Side-chain swaps in a nanobody against a NusG-like domain

The target was a NusG-like N-terminal domain-containing protein from unclassified Euryarchaeota.

Target sequence: MDDRNLWILSYDVDGRDRSTASRVCHLIFGRKNTTTEAGITKPYEQAGFIHRPGVVWVGQSVLILPRGDAMELRRRLEGMGVSVGLGRLTIGDPDLTVFRRRRRRGTSS

Starting nanobody, numbered sequentially along the chain: QLQLVESGGGLVQAGGSMRLSCAASRNIRRDFVGWHRQAPGKQRELVAKILDGVALYADSVKGRFTISRDNTKNTVYLQMNSLKVEDTAVYYCAAEDLFRGLTYWGQGTQVTVSS

Folding the sequences together gives this model.
């Protein structure tokens, strides 16, 4: 189904659990990493949820995203012991243009 | 428990402005907080709501109303400009606790727009 219904997802990570906070950050925002092949070290980027089509980070610990991505993200966060709040958007299309521009700037540098 | 107290309603002439306030009894940073309104004989309708940096508006108020939030005061505001007689209603503050799936309501404040 082409689900155009957007969901809002909020999560709560205990900052004192730094290992979990780091894994959540990587899951959502991605990470820069390296890989070594044949003795050569090359940069490598792991994509996060915010790089998926239609996923928008709106600040702090809140995302707006398609239903399928919301359910997957909730499952993975809950698997890490992270509390997740979830709601369906009930008003029409919000103005997400500002947040999409922020995502673009973040990827360019 | 979350308690919400609306203020700022009253009588205003068409074309005028008014600002509503909704003070919360606890931090509402993670709540989806907004305003609904109900005119006599009509169903309650969502007017605007805000979570973090995302504000949503009903089409009938877009461009005229602005929702904003002051997290240091646990307060959400609705700035209403270019008011019309059709904006006359009781305005209710509502906070959606997304983690518990519960919605909390204020008692409402009357807004009356005279021609």
């Amino acid at each position: 189904m082409d689900d155009r219904n957007l969901w809002i997802l909020s999560y709560d990570v205990d900052g004192r659990d730094r290992s979990t906070a780091s894994r959540v950050c990587h899951l959502i925002f991605g990470r820069k990493n390296t890989t070594t092949e044949a003795g050569i070290t090359k940069p490598y980027e792991q994509a996060g949820f915010i790089h998926r089509p239609g996923v928008v980070w709106v600040g702090q610990s809140v995302l707006i995203l398609p239903r399928g991505d919301a359910m997957e993200l909730r499952r993975r966060l809950e698997g890490m012991g992270v509390s997740v709040g979830l709601g369906r958007l009930t008003i029409g299309d919000p103005d997400l243009t500002v947040f999409r521009r922020r995502r673009r700037r973040g990827t360019s540098s | 428990q979350l308690q919400l107290v609306e203020s700022g309603g009253g009588l205003v002439q068409a074309g005028g402005s008014m600002r509503l306030s909704c003070a919360a009894s606890r931090n509402i940073r993670r709540d989806f907080v907004g305003w609904h309104r109900q005119a006599p004989g009509k169903q309650r309708e969502l007017v605007a709501k805000i979570l973090d940096g995302v504000a949503l508006y009903a089409d009938s108020v877009k461009g005229r109303f602005t929702i904003s939030r002051d997290n240091t005061k646990n307060t959400v505001y609705l700035q209403m400009n270019s008011l019309k007689v059709e904006d006359t209603a009781v305005y209710y503050c509502a906070a959606e606790d997304l983690f518990r799936g519960l919605t909390y309501w204020g008692q409402g404040t009357q807004v009356t727009v005279s021609s």

All structures and binding effects described here were predicted by computation, and none was measured.

Trial 1. Flagging L56M/L98W/F99I: predicted to be looser than the starting design, which served as the first reference. In that design, binder Leu56 lay against target Leu89, Ile91 and Pro94, binder Leu98 against target Gly85 and Leu86, and binder Phe99 across target Ser10 to Asp12 and Ser83 to Gly85. The variant could not be placed reliably. Three hydrophobic contact residues had changed together, so no single swap could be blamed.

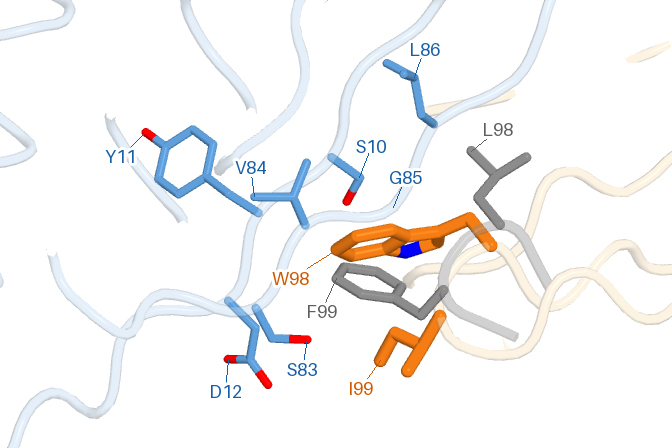
F99I and L98W laid onto the earlier pose near target Ser10 to Asp12 and Ser83 to Leu86, with old side chains gray, new ones orange and target residues blue. These views use one predicted model apiece and draw its polar contacts as dashes; the text counts only contacts that most of the models share.

Trial 2. The K49N/L98V variant was predicted to bind worse than the reference. Binder Lys49 had only grazed target Thr90, whereas binder Leu98 combined its packing with a backbone hydrogen bond to target Leu86. A shorter, beta-branched valine may have fitted that strand less well, but the variant had no dependable pose and the two swaps were not separated.

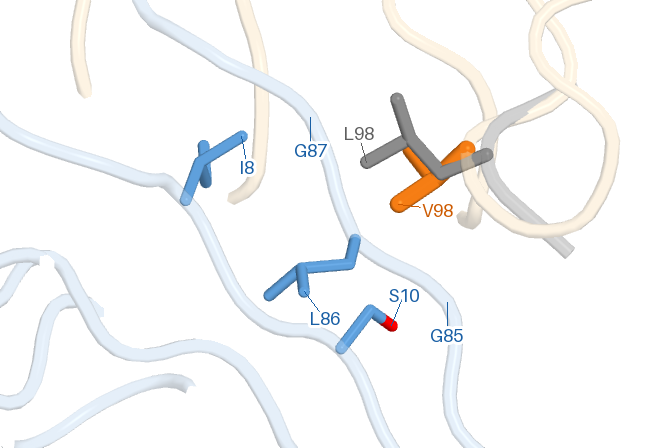
L98V laid onto the earlier pose, with target Ile8, Ser10 and Gly85 to Gly87.

Trial 3. Once L56Y was introduced, the nanobody became a weaker binder in the prediction. This CDR2 leucine had rested on the nonpolar patch of target Leu89, Ile91 and Pro94. No trustworthy placement emerged for the tyrosine, whose larger, rigid ring and polar tip plausibly suited the patch less than a compact aliphatic chain.

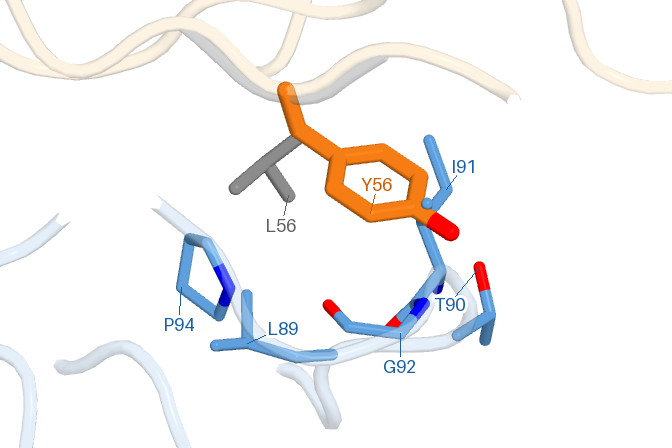
L56Y laid onto the earlier pose, with target Leu89 to Gly92 and Pro94.

Trial 4. Tried R30K; binding held steady, per model, and the reference was kept. Binder Arg30, in CDR1, had formed a salt bridge with target Asp12. Lysine instead hydrogen-bonded to the backbone of target Tyr11, while binder Val54 lost touch with the target's own Phe99. One polar contact apparently stood in for the other.

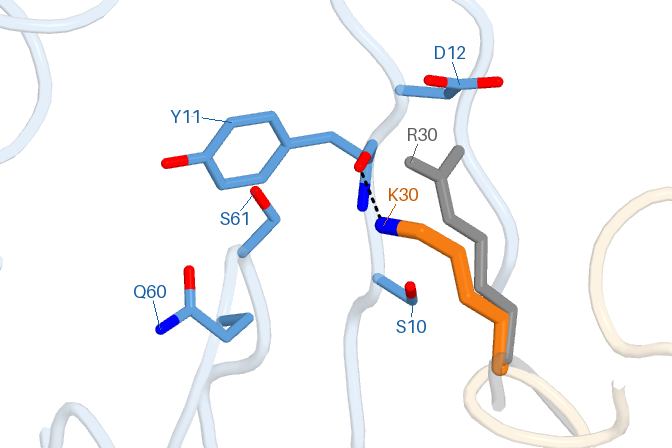
R30K beside target Ser10, Tyr11, Asp12, Gln60 and Ser61.

Trial 5. Flagging D52R: predicted to be tighter than the reference. Binder Asp52, in CDR2, had only skimmed target Val58 to Gln60 and Val62. In a shifted pose, arginine lay against target Gln60 and Val62, hydrogen-bonded to Ser10 and formed a salt bridge with Asp12. Binder Arg29 also paired with target Asp12, while binder Val54, Leu56 and Phe99 lost contact with target Ile64, Ile91 and Asp12, respectively. Fuller packing and the removal of a negative charge near an acidic target residue may both have helped. D52R was carried forward into a new reference.

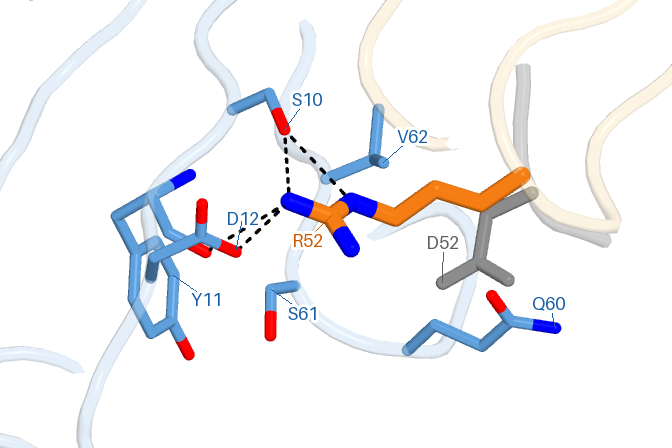
D52R, with the old binder laid onto the new pose, near target Ser10, Asp12, Gln60 and Val62.

Trial 6. The F99T variant was predicted to bind far worse. The reference's Phe99, in CDR3, covered target Ser10, Ser83, Val84 and Gly85, and with threonine no reliable complex was found. Strands rich in serine and glycine offer a flat surface to a broad ring, and threonine was probably too small to cover it.

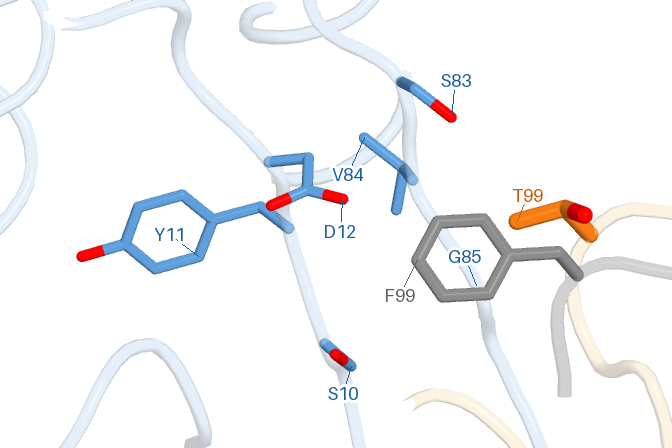
F99T beside target Ser10 to Asp12 and Ser83 to Gly85.

Trial 7. Once R30N/F99R was introduced, the nanobody became a much weaker binder, as modelled, with no settled pose. The swaps removed both the arginine that paired with target Asp12 and the ring that lay across the target strands. Given trial 6, losing the ring may have been enough, although the share of R30N remained unknown.

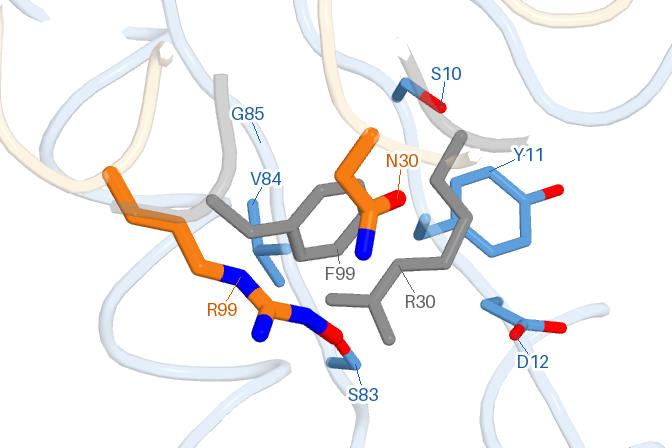
F99R and R30N near target Ser10 to Asp12 and Ser83 to Gly85.

Trial 8. Tried V54I; computed binding stayed level, and the swap was not kept. Binder Val54, in CDR2, had touched target Val58, Val62 and Phe99, whereas isoleucine held only Val58. The site seemed to tolerate a slightly larger aliphatic group without gaining anything from it.

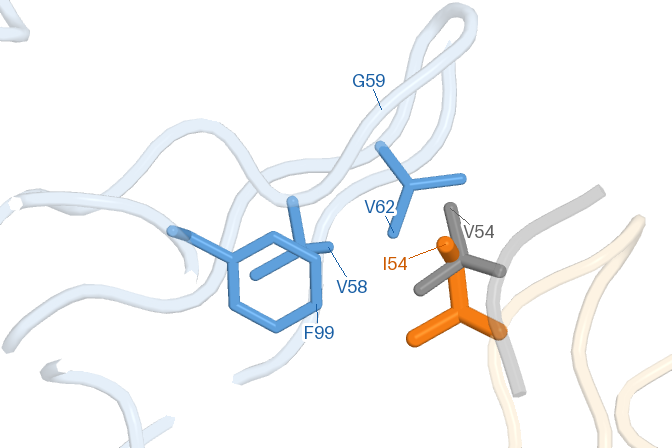
V54I among target Val58, Gly59, Val62 and Phe99.

Trial 9. Flagging R52Y/A55L: predicted to be indistinguishable from the reference, which stayed. Binder Tyr52 still leaned on target Gln60 and Val62 but lacked arginine's bonds to Ser10 and Asp12. Binder residue 55 remained marginal, brushing target Pro94 instead of Phe99. As the pose shifted, the three packing contacts lost in trial 5 returned, while binder Arg29 left target Asp12 and binder Leu51 left target Val62. Recovered packing may have offset the missing polar bonds, suggesting that those salt bridges were replaceable.

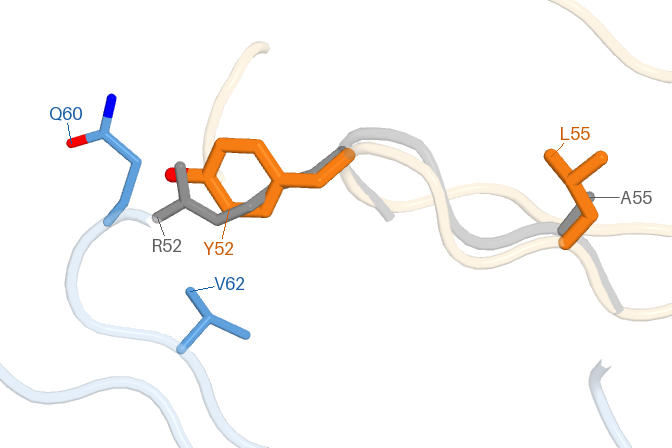
R52Y and A55L, with the old binder laid onto the new pose, near target Gln60 and Val62.

Trial 10. The F99Y variant was expected to bind about equally and was not adopted. Tyrosine preserved the ring's contacts with target Ser10 and Ser83 to Gly85. It added hydrogen bonds to the target backbone at Ser10 and Tyr11 and to the side chains of Ser10 and Asp12. Those bonds perhaps only repaid the cost of stripping water from the hydroxyl.

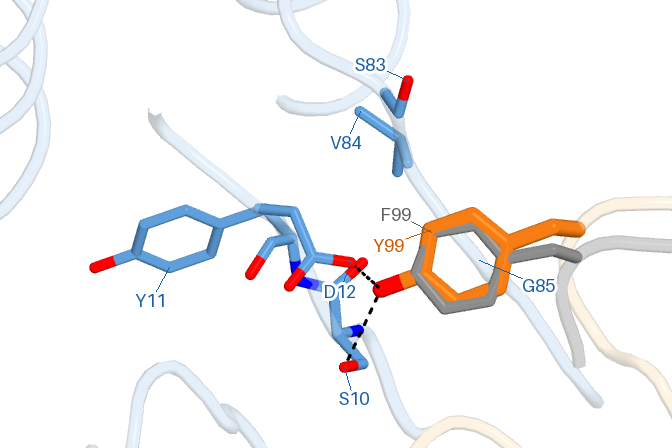
F99Y with target Ser10 to Asp12 and Ser83 to Gly85.

Trial 11. Once L56H/Y57R was introduced, predicted binding became far weaker. In the reference, binder Leu56 sat against target Pro94 and Phe99, and binder Tyr57 scarcely reached that proline. The variant's position was unresolved. Putting polar histidine on a nonpolar patch was a likely cost, though the neighbouring arginine could have contributed.

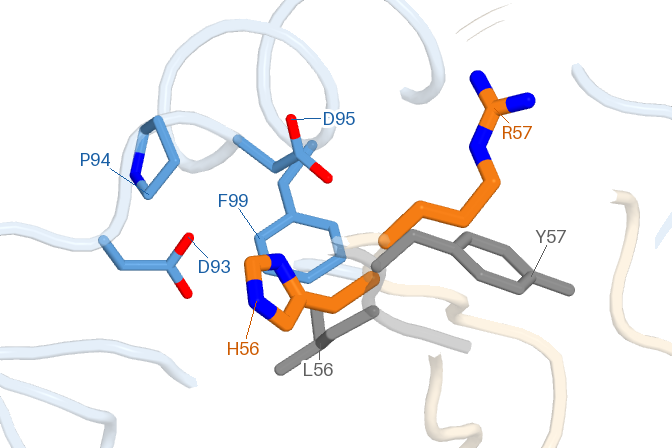
L56H and Y57R near target Asp93, Pro94, Asp95 and Phe99.

Trial 12. Tried F32M/L51Y/A55T; binding rose sharply, per model. Binder Tyr51, in CDR2, kept leucine's contacts with target Ile8 and Val62 and added packing and a hydrogen bond to Ser10. In CDR1, binder Met32 held target Ile8 but gave up phenylalanine's contact with Leu89. Binder Thr55 replaced a marginal alanine and made no lasting contact. Elsewhere, binder Val54, Leu56 and Phe99 gained target Ile8, Leu89 and Asp12, respectively. Tyrosine looked well matched to a nonpolar surface bordered by a serine, but no variant isolated its effect. All three swaps entered the reference.

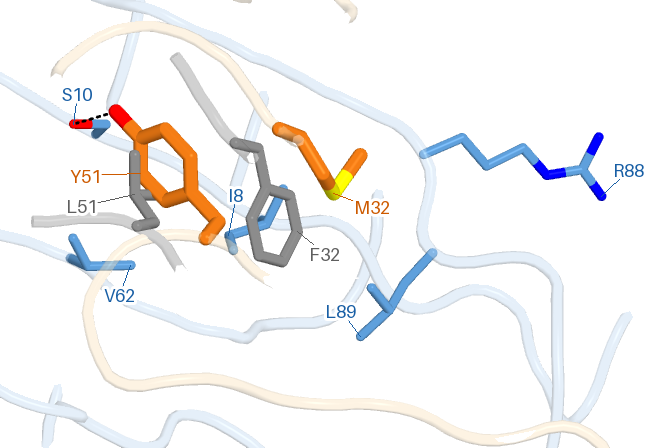
L51Y and F32M with target Ile8, Ser10, Val62, Arg88 and Leu89.

Trial 13. Flagging L56Y/F99N: predicted to be far looser than the reference. The nanobody took a different pose. Its residue 56 left target Leu89, Ile91 and Pro94 for Pro53, and its residue 99 abandoned the target strands for a faint touch on Arg76. Changing both hydrophobic anchors probably left too little to hold the original site.

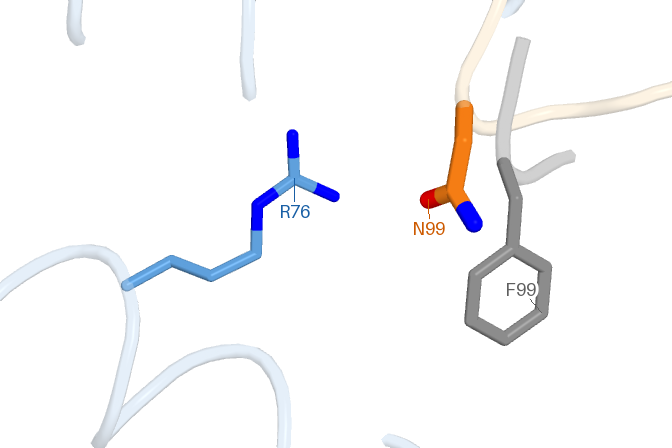
F99N, with the old binder laid onto the new pose, near target Arg76.

Trial 14. The E96Q/F99L variant bound far worse in the computation and gave no credible pose. Binder Glu96, in CDR3, had merely brushed target Gly87, while binder Phe99 had spanned target Ser10, Asp12 and Ser83 to Gly85. This suggested that hydrophobicity without a flat ring was insufficient there, although an effect of E96Q could not be excluded.

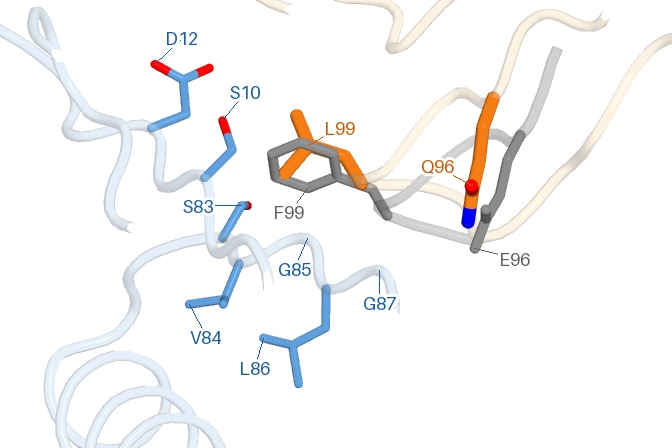
F99L and E96Q near target Ser10, Asp12 and Ser83 to Gly87.

Trial 15. Once L98F was introduced, the nanobody became a far weaker binder by prediction. Binder Leu98 had nestled against target Gly85 and Leu86, its backbone hydrogen-bonded to the latter's. The variant could not be positioned with confidence. Backbone pairing needs a close approach, which the bulkier ring may have obstructed.

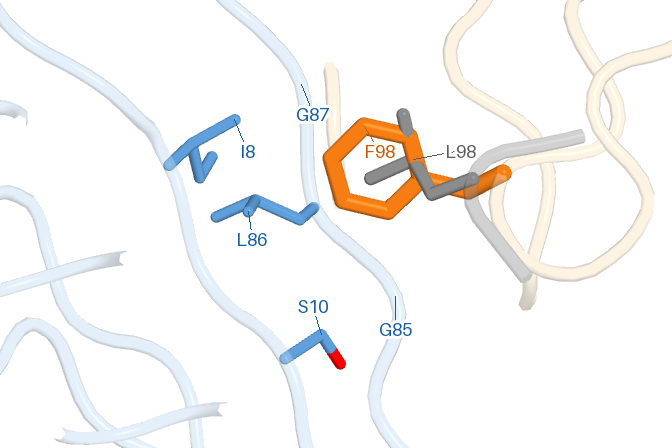
L98F beside target Ile8, Ser10 and Gly85 to Gly87.

Trial 16. Tried K49E/G53L; binding dropped steeply, per model, and no clear pose remained. Both CDR2 residues had been peripheral, with binder Lys49 grazing target Arg88 and Thr90 and binder Gly53 grazing target Phe99. Such light contacts did not explain the loss. The charge reversal or leucine's effect on the loop's shape might have been responsible.

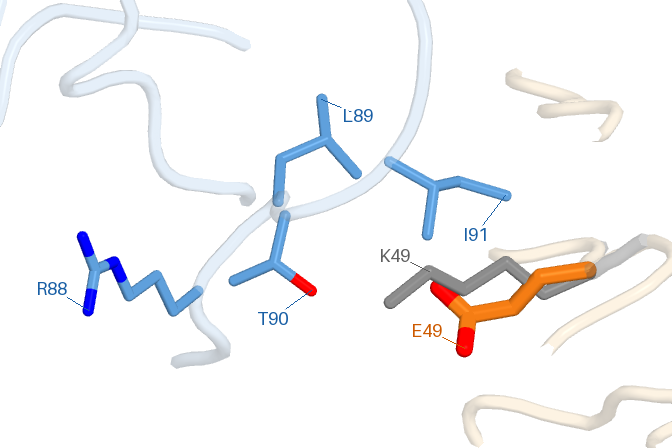
K49E laid onto the earlier pose, with target Arg88 to Ile91.

Trial 17. Flagging R29H/V54F/L56S: expected to be much looser than the reference. Binder Arg29 had no persistent contact by then, but binder Val54 fitted against target Ile8, Val58 and Ile64, and binder Leu56 against target Leu89, Ile91 and Pro94. Phenylalanine may have crowded one patch while serine left the other uncovered. With three swaps and no reliable pose, the cause stayed open.

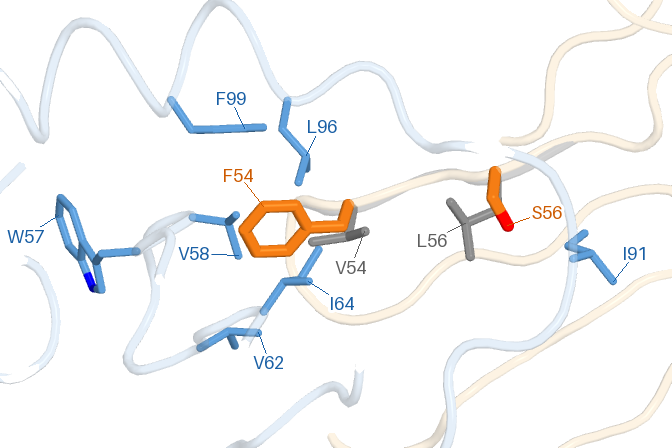
V54F and L56S laid onto the earlier pose, near target Val58, Val62, Ile64, Ile91 and Phe99.

Trial 18. The G53S/Y57L variant was predicted to bind better. Binder Ser53 lightly touched target Val58 as well as the Phe99 that glycine had grazed. Binder Leu57 made no steady contact where tyrosine had skimmed target Ile91, and binder Met32 lost target Ile8. These contacts did not account for the gain, though serine might have steadied CDR2. Both swaps were carried into the reference.

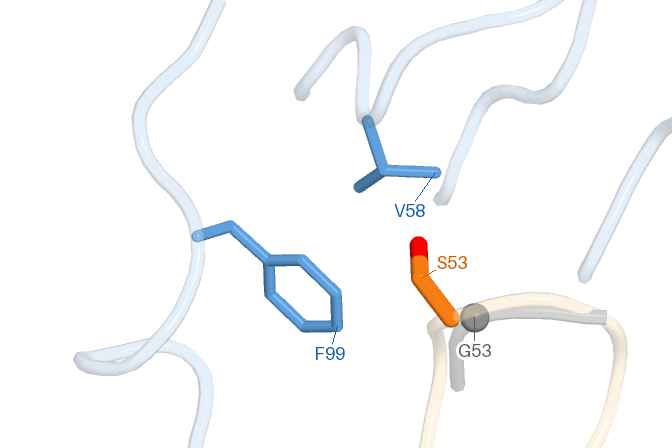
G53S beside target Val58 and Phe99.

Trial 19. Once R30Q/S53R/T55Y was introduced, modelled binding became weaker. Binder Gln30 lost arginine's salt bridge to target Asp12. The pose shifted and two previously marginal positions engaged: binder Arg53 met target Gln60 and paired backbones with Arg101, while binder Tyr55 lay on target Phe99 and Arg101 and paired backbones with the former. Binder Met32, Leu46 and Asp59 gained target Ile8, Leu96 and Asp95, respectively, but binder Leu56 lost target Pro94 and binder Phe99 lost target Asp12. The new contacts apparently did not make up for those surrendered.

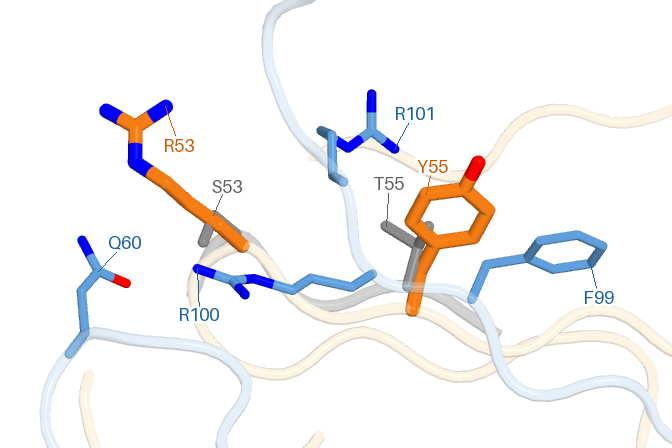
S53R and T55Y, with the old binder laid onto the new pose, near target Gln60 and Phe99 to Arg101.

The best design overall was that of trial 18, carrying F32M/L51Y/D52R/G53S/A55T/Y57L. It was predicted to bind far better than the starting nanobody, with a confidently modelled interface.

Final sequence: QLQLVESGGGLVQAGGSMRLSCAASRNIRRDMVGWHRQAPGKQRELVAKIYRSVTLLADSVKGRFTISRDNTKNTVYLQMNSLKVEDTAVYYCAAEDLFRGLTYWGQGTQVTVSS

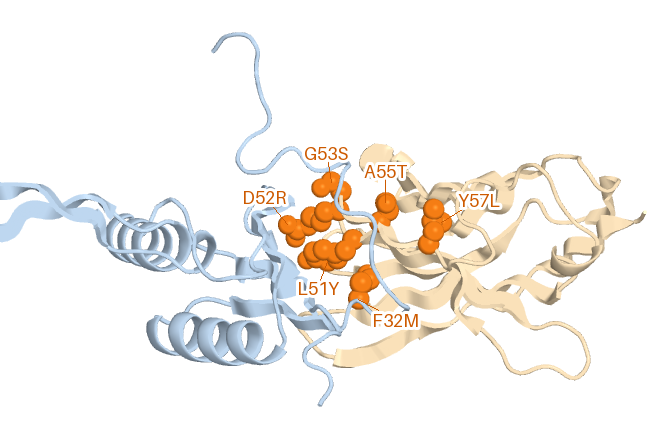
The whole final complex, with the target pale blue, the binder pale orange and side chains that differ from the start as orange spheres.

The predictions favored a binder that covered the target's strands with closely fitted hydrophobic side chains. In CDR3, that meant phenylalanine or tyrosine at position 99, over target Ser10 to Asp12 and Ser83 to Gly85, and leucine at 98, pairing backbones with target Leu86. In CDR2, it meant valine or isoleucine at 54, by target Val58, and leucine at 56, by target Leu89 and Pro94. Binder Tyr51, spanning target Ile8, Ser10 and Val62, arrived with Met32 and Thr55 in the largest predicted gain, and Ser53 and Leu57 helped as a pair for unclear reasons.

Around that core, the predictions preferred arginine over aspartate at binder position 52, where tyrosine also served alongside A55L. In the final model, binder Arg52 touched target Val62 and bonded to the Gln60 backbone, leaving the salt bridge with target Asp12 to binder Arg30, a position that had also accepted lysine. Binder Lys49 and Lys62 bonded to the target backbone at Arg88 and Asp93. The predictions disfavored every variant that removed the binder's ring at 99, replaced its Leu56, Leu98 or Lys49, or neutralized its position 30, although the last two changes were only tried in combination. Extra hydrogen bonds or edge contacts did not by themselves assure tighter predicted binding.